# Side chains at the interface: a minibinder for a DUF5648 protein

A leucine on one of the target's strands offers a binder both a greasy side chain and a backbone open to hydrogen bonding. The target is a DUF5648 domain-containing protein from the Mortierellaceae, possibly just one domain of it, and the binder has 63 residues.

Target sequence: MMITGTDHYYSTDPKNLPASGYTFEGITGYLYPDKFANTVPLHHWFNPTLGDNFYTIDEPNLPSTNGYEYKGIVGYIYQTASRGIVPLLRFCHENGDHFYTTDPRGELMSRFRYVLERVEGYLFPEPVDGTIPLFRWVKGPLG

Starting binder: NRLARLYARVDAAALRHERRYKRAVKRFRKRHGRPPSEKDKMRILRRLSKVFFKRLGKILADQ

That leucine is L116, and both binder helices reach it. Every target residue named here is numbered above 80, so lower numbers belong to the binder. Each trial alters the parent, the best design so far, and is compared with it. All structures and outcomes come from computer modelling, and none has been confirmed by experiment.

## R to H at position 46

R46, on the second helix, rests on the target's V115 and forms a salt bridge with E94, but lies near the like charge of R113. Is histidine deleterious to binding?

No, it is predicted to be neutral, and the parent stays. H46 touches V115 and hydrogen-bonds to R113, while M42 loses V115 and F53 loses F91. Relief from repulsion may offset these losses and the missing salt bridge.

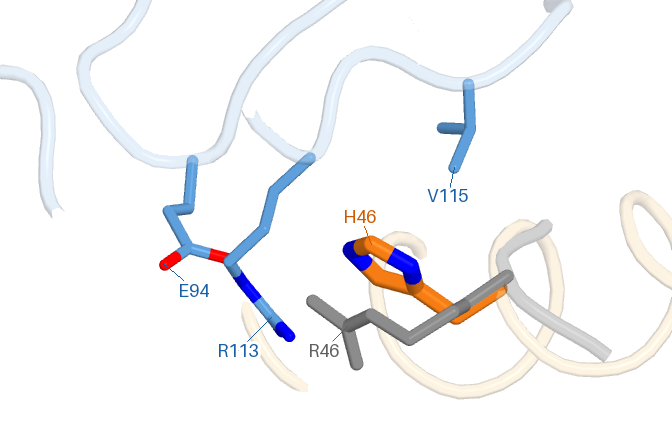
R to H at position 46 beside E94, R113 and V115, with the old side chain gray, the new one orange and target residues blue. Dashes in these pictures mark polar contacts in a single prediction; the discussion ignores those that don't recur across predictions.

## L to I at position 45 and S to Y at position 49

On the second helix, L45 lies against V115 and E117, while S49 touches V115 and hydrogen-bonds to the L116 backbone. Does replacing both give a better, worse or equivalent binder?

A far worse one, by prediction. The variant finds no reliable placement on the target. Tyrosine may crowd the strand, or isoleucine may fit badly, but the two cannot be separated.

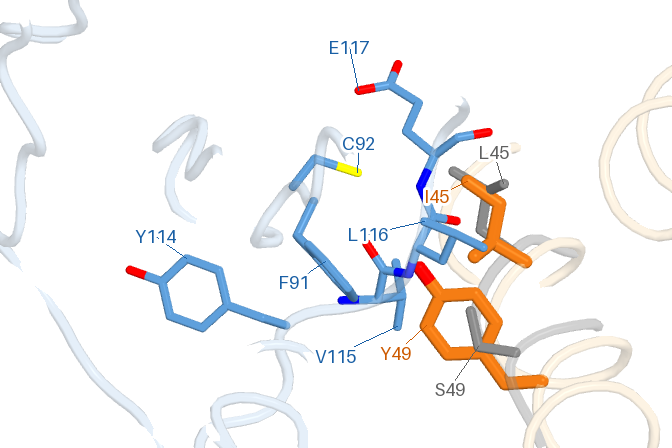
L to I at position 45 and S to Y at position 49, overlaid on the parent's pose near V115, L116 and E117.

## L to V at position 56

L56, further along the second helix, meets the target's loop residues P104 and R105. Does valine strengthen, weaken or preserve binding?

It strengthens binding, by this estimate, and the variant becomes the parent. V56 keeps P104 and gives up R105, while D11 moves off P87. A compact nonpolar group may sit more comfortably against the proline, though the contacts alone do not explain the gain.

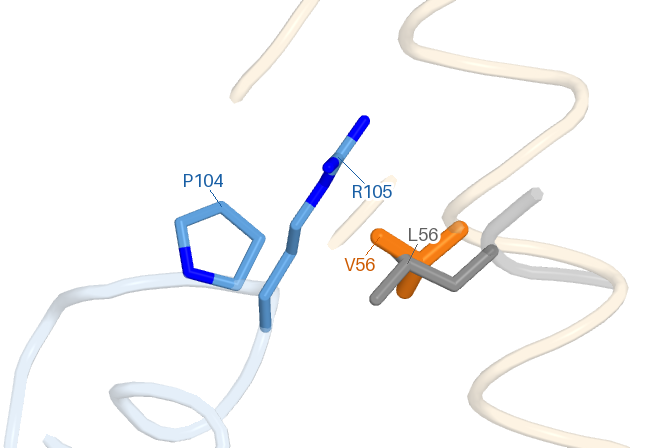
L to V at position 56, with P104 and R105.

## S to I at position 49

S49 touches V115 and offers its hydroxyl to the L116 backbone. Is binding lost with isoleucine?

No, the model preserves it, and the parent is unchanged. I49 lies against both V115 and L116, while L45 loses E117. Added nonpolar contact plausibly pays for the lost hydrogen bond.

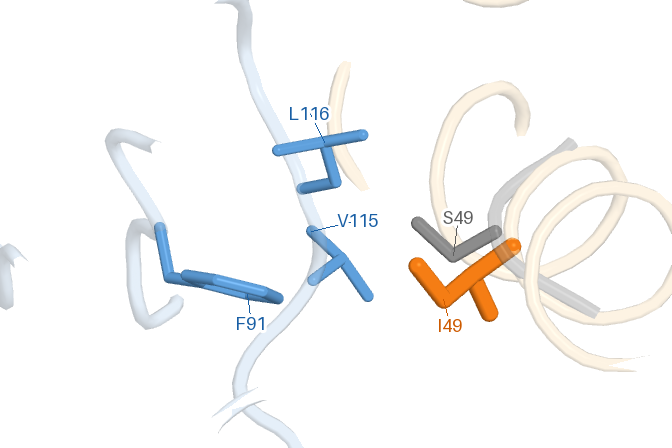
S to I at position 49, with F91, V115 and L116.

## H to R at position 17 and L to Y at position 60

H17, on the first helix, touches L116 and hydrogen-bonds to its backbone. L60, late in the second helix, leans on R105. Is binding enhanced by this pair of replacements?

No, predicted binding is diminished. R17 keeps the histidine's contacts and adds a bond to the E117 backbone, and Y60 reaches P104 as well as R105. D11 regains P87, and E18 bonds to the V119 backbone. These additions leave the decline unexplained, and neither replacement can be singled out.

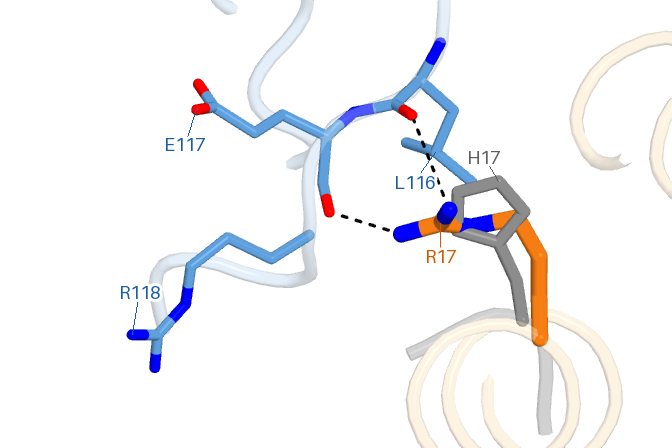
H to R at position 17, with L116, E117 and R118.

## D to F at position 11

D11, on the first helix, sits against the target's Y122 and hydrogen-bonds to it. Would phenylalanine hurt the binder's grip?

Yes, it is expected to weaken binding greatly. No dependable bound arrangement emerges. The ring cannot make the hydrogen bond and is probably too large for the space.

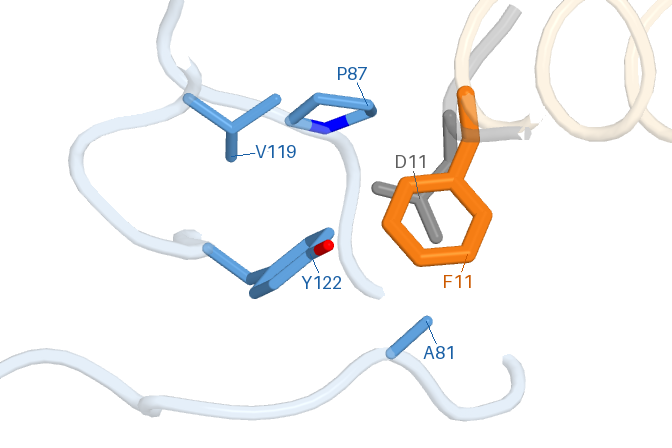
D to F at position 11, with P87, V119 and Y122.

## L to N at position 60

L60 rests against R105. Is asparagine deleterious here?

Yes, the prediction is for weaker binding. N60 only grazes R105. Arginine has a hydrocarbon stem beneath its charged tip, which leucine probably covers better than a small polar amide does.

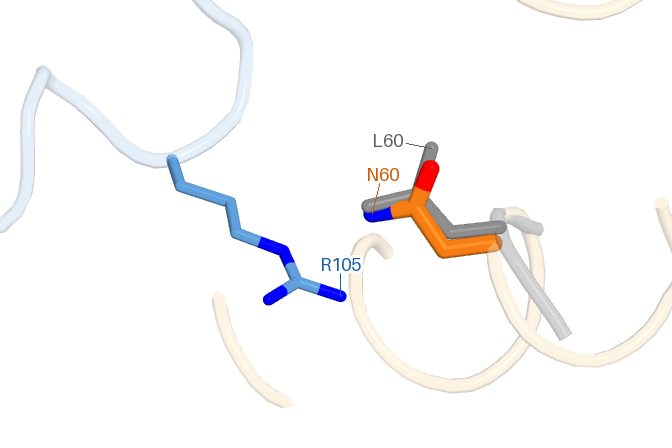
L to N at position 60, with R105.

## D to E at position 11

D11 hydrogen-bonds to Y122, and glutamate carries the same charge on a longer arm. Is the variant a better binder, a worse one or equivalent?

It is computed to be far worse. Yet E11 keeps the Y122 bond and touches P87, and E18 gains a bond to the V119 backbone. The contacts do not account for the drop, though the extra length may strain the fit.

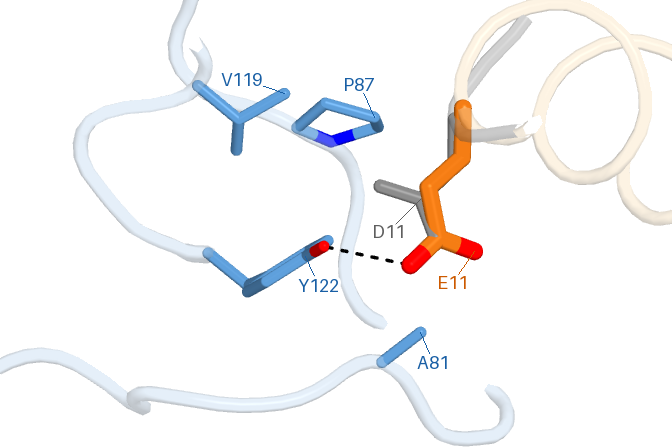
D to E at position 11, with P87, V119 and Y122.

## L to F at position 45

L45 lies across V115 and E117. What is your best estimate for phenylalanine: stronger, weaker or preserved binding?

Much weaker, by this estimate. The model cannot settle on a position for the binder. A broad, rigid ring may not fit where leucine meets the strand.

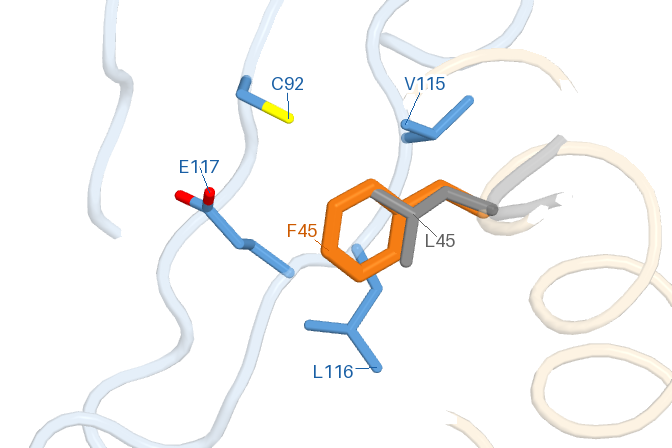
L to F at position 45, with V115, L116 and E117.

## F to Y at position 53

F53, on the second helix, nestles among the target's F91, R105 and S110. Is binding lost with tyrosine?

Yes, modelled binding declines. Y53 keeps F91 and S110 and hydrogen-bonds to the Y114 backbone, but leaves R105. Accommodating the hydroxyl may pull the ring from a better seat.

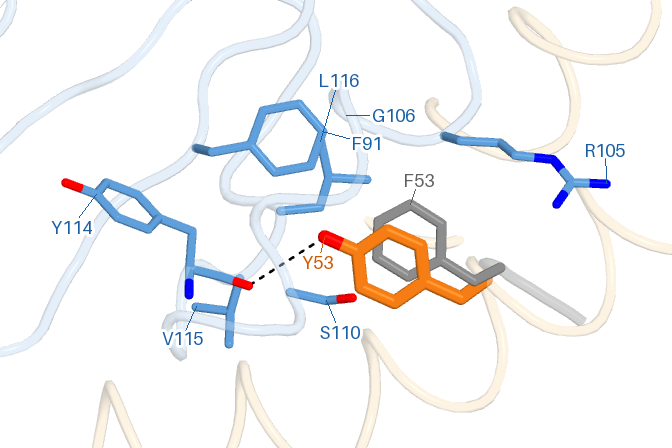
F to Y at position 53, with F91, R105, S110 and Y114.

## L to A at position 60

L60 has R105 as its target partner. Is binding enhanced by alanine?

No, it is predicted to be diminished. A60 scarcely reaches R105. Alanine suits helices, but like asparagine it appears too short to replace leucine's contact.

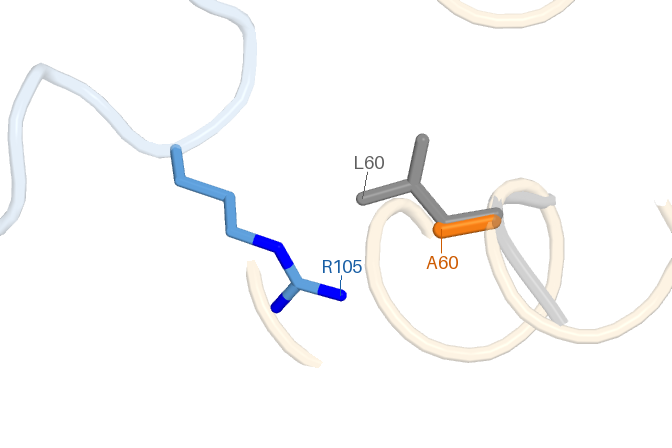
L to A at position 60, with R105.

## L to V at position 45

L45 spans V115 and E117, and valine is one carbon smaller. Would it hurt the binder's grip?

Yes, the expected weakening is large. V45 touches only V115, and nearby M42 loses H93 and V115. With phenylalanine also faring badly, this spot seems to need leucine's particular reach and shape.

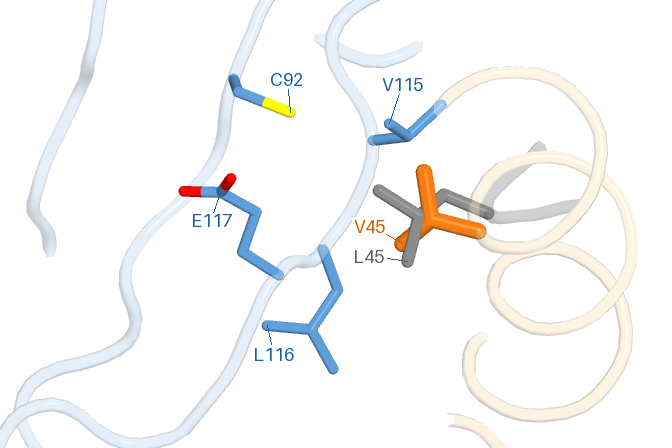
L to V at position 45, with V115, L116 and E117.

## V to W at position 10 and F to Q at position 53

V10, on the first helix, touches P104, while F53 meets F91, R105 and S110. Are these replacements together deleterious?

Yes, severely so in the prediction, which yields no trustworthy complex. Tryptophan could crowd the proline loop, and glutamine removes an aromatic partner for F91. Either or both could be responsible.

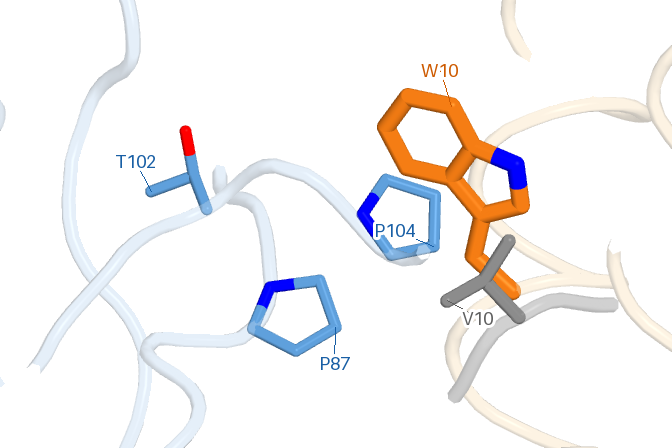
V to W at position 10, with P87, T102 and P104.

## L to V at position 6 and R to F at position 46

L6, on the first helix, only brushes P104. In the current parent, R46 touches V115 and lies near R113, without its earlier salt bridge. Is the double variant better, worse or equivalent?

It is a better binder by prediction and becomes the parent. V6 has no consistent target contact, while F46 lies on V115. A nonpolar ring free of repulsion from R113 is a plausible reason. However, histidine there made no difference earlier, and V6 may contribute indirectly, so the credit belongs to the pair.

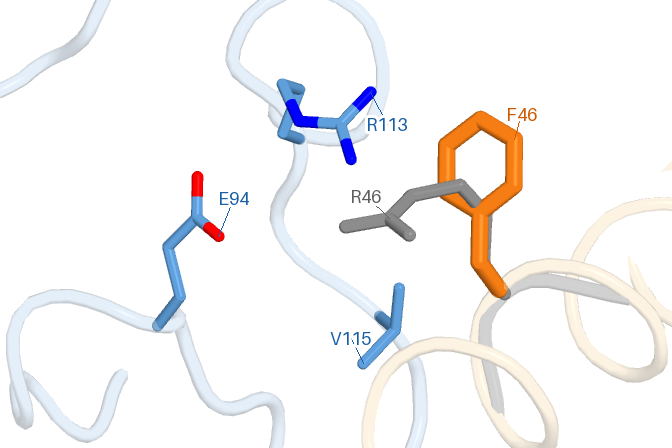
R to F at position 46, with E94, R113 and V115.

## F to Y at position 52

F52, on the second helix, rests on L116. Does tyrosine strengthen, weaken or preserve binding?

It strengthens binding, by this estimate, and is carried forward. Y52 keeps L116 and hydrogen-bonds to the P104 backbone, while D11 regains P87. Unlike at position 53, the hydroxyl finds a partner without costing the ring a contact, which probably explains the benefit.

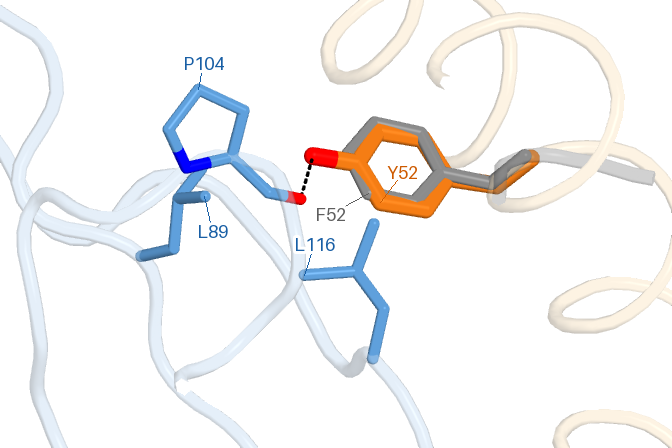
F to Y at position 52, with L89, P104 and L116.

## V to K at position 56

V56 sits against P104. Is binding lost with lysine?

Yes, predicted binding falls sharply, and the binder's placement becomes uncertain. A long, positive side chain probably suits neither the proline's nonpolar ring nor the neighboring R105. This agrees with the earlier preference for compact valine.

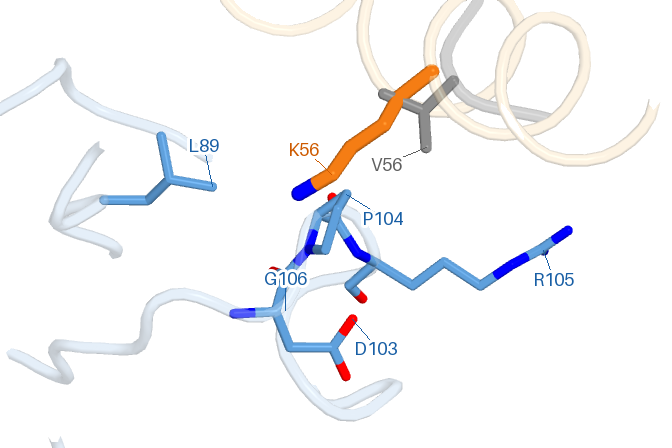
V to K at position 56, overlaid on the parent's pose near P104 and R105.

## L to I at position 15

L15, on the first helix, makes only glancing contact with V119 and Y122. Is binding enhanced by isoleucine?

No, it is essentially unaltered in the model, and leucine stays. I15 skims the same residues. At the interface's edge, a change in branching seems to matter little.

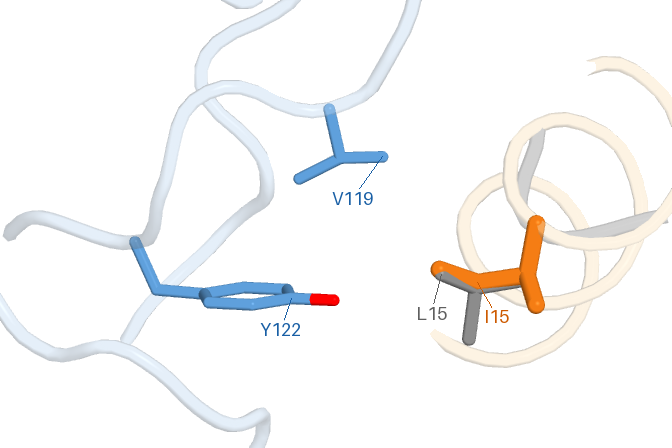
L to I at position 15, with V119 and Y122.

## M to Y at position 42

M42, on the second helix, touches C92, H93, E94 and V115. Would tyrosine hurt the binder's grip?

No, binding is expected to hold steady, and the parent remains. Y42 loses C92 but keeps the others and hydrogen-bonds to the R113 backbone. F46 also reaches R113. These gains and losses appear to balance.

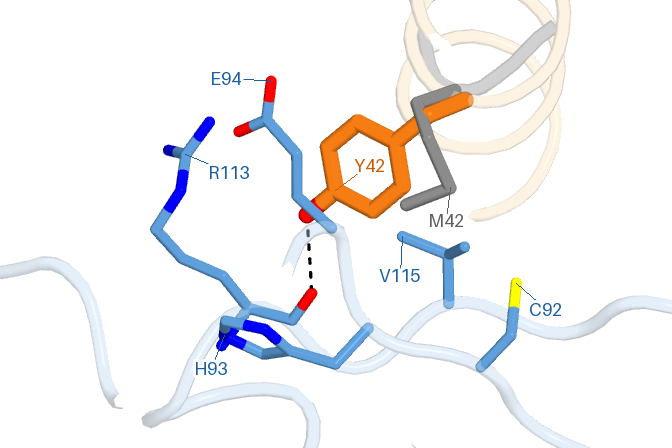
M to Y at position 42, with C92, H93, E94, R113 and V115.

## D to M at position 11 and L to M at position 45

D11 touches P87 and Y122 and hydrogen-bonds to the latter, while L45 lies on V115 and E117. Are methionines at both positions deleterious?

Yes, the predicted loss is large. Both keep those neighbors, but the Y122 bond disappears and the binder's Y7 loses P104. Blame cannot be divided, since both positions have proved sensitive. The glutamate trial also warns against treating the hydrogen bond as the whole explanation.

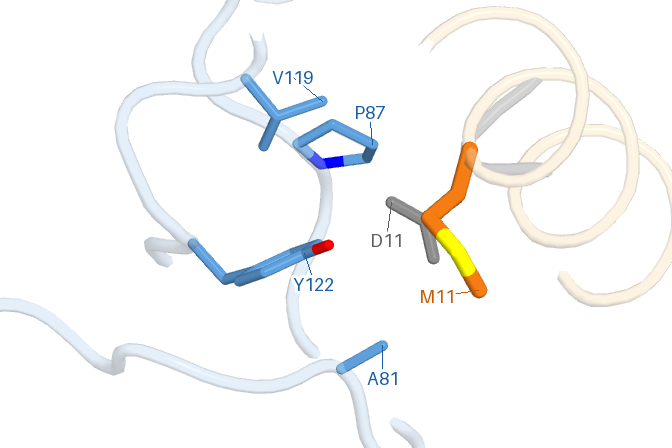
D to M at position 11, with P87, V119 and Y122.

## What the target asks of a binder

The best design carries L to V at position 6, R to F at position 46, F to Y at position 52 and L to V at position 56. It is predicted to bind far better than the start, with a confidently modelled interface.

Final binder: NRLARVYARVDAAALRHERRYKRAVKRFRKRHGRPPSEKDKMRILFRLSKVYFKRVGKILADQ

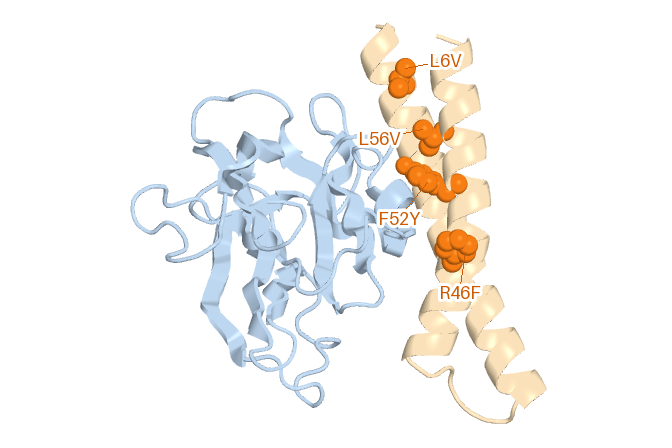
The final complex, with the target pale blue, the binder pale orange and side chains that differ from the start as orange spheres.

Along the target's V115 to E117 strand, the predictions favor leucine at position 45, with F46 nearby, though the latter is tested only alongside V6. Position 49 accepts serine or isoleucine, and position 42 methionine or tyrosine. Around the P104 and R105 loop, they favor Y52 linking L116 to the loop's backbone, F53 against F91, a compact nonpolar V56, and L60 reaching R105.

On the first helix, they favor short, acidic D11 facing Y122, while position 15 takes leucine or isoleucine. Y7 and V10 meet the target's prolines, H17 bonds to the L116 backbone, and E18 pairs with R118, but no trial isolates these binder residues.

The predictions argue against larger residues at position 11, a ring or a shorter side chain at 45, a hydroxyl on the ring at 53, lysine at 56 and small residues at 60. Overall they favor close fit, with an added hydrogen bond helping where the existing packing survives.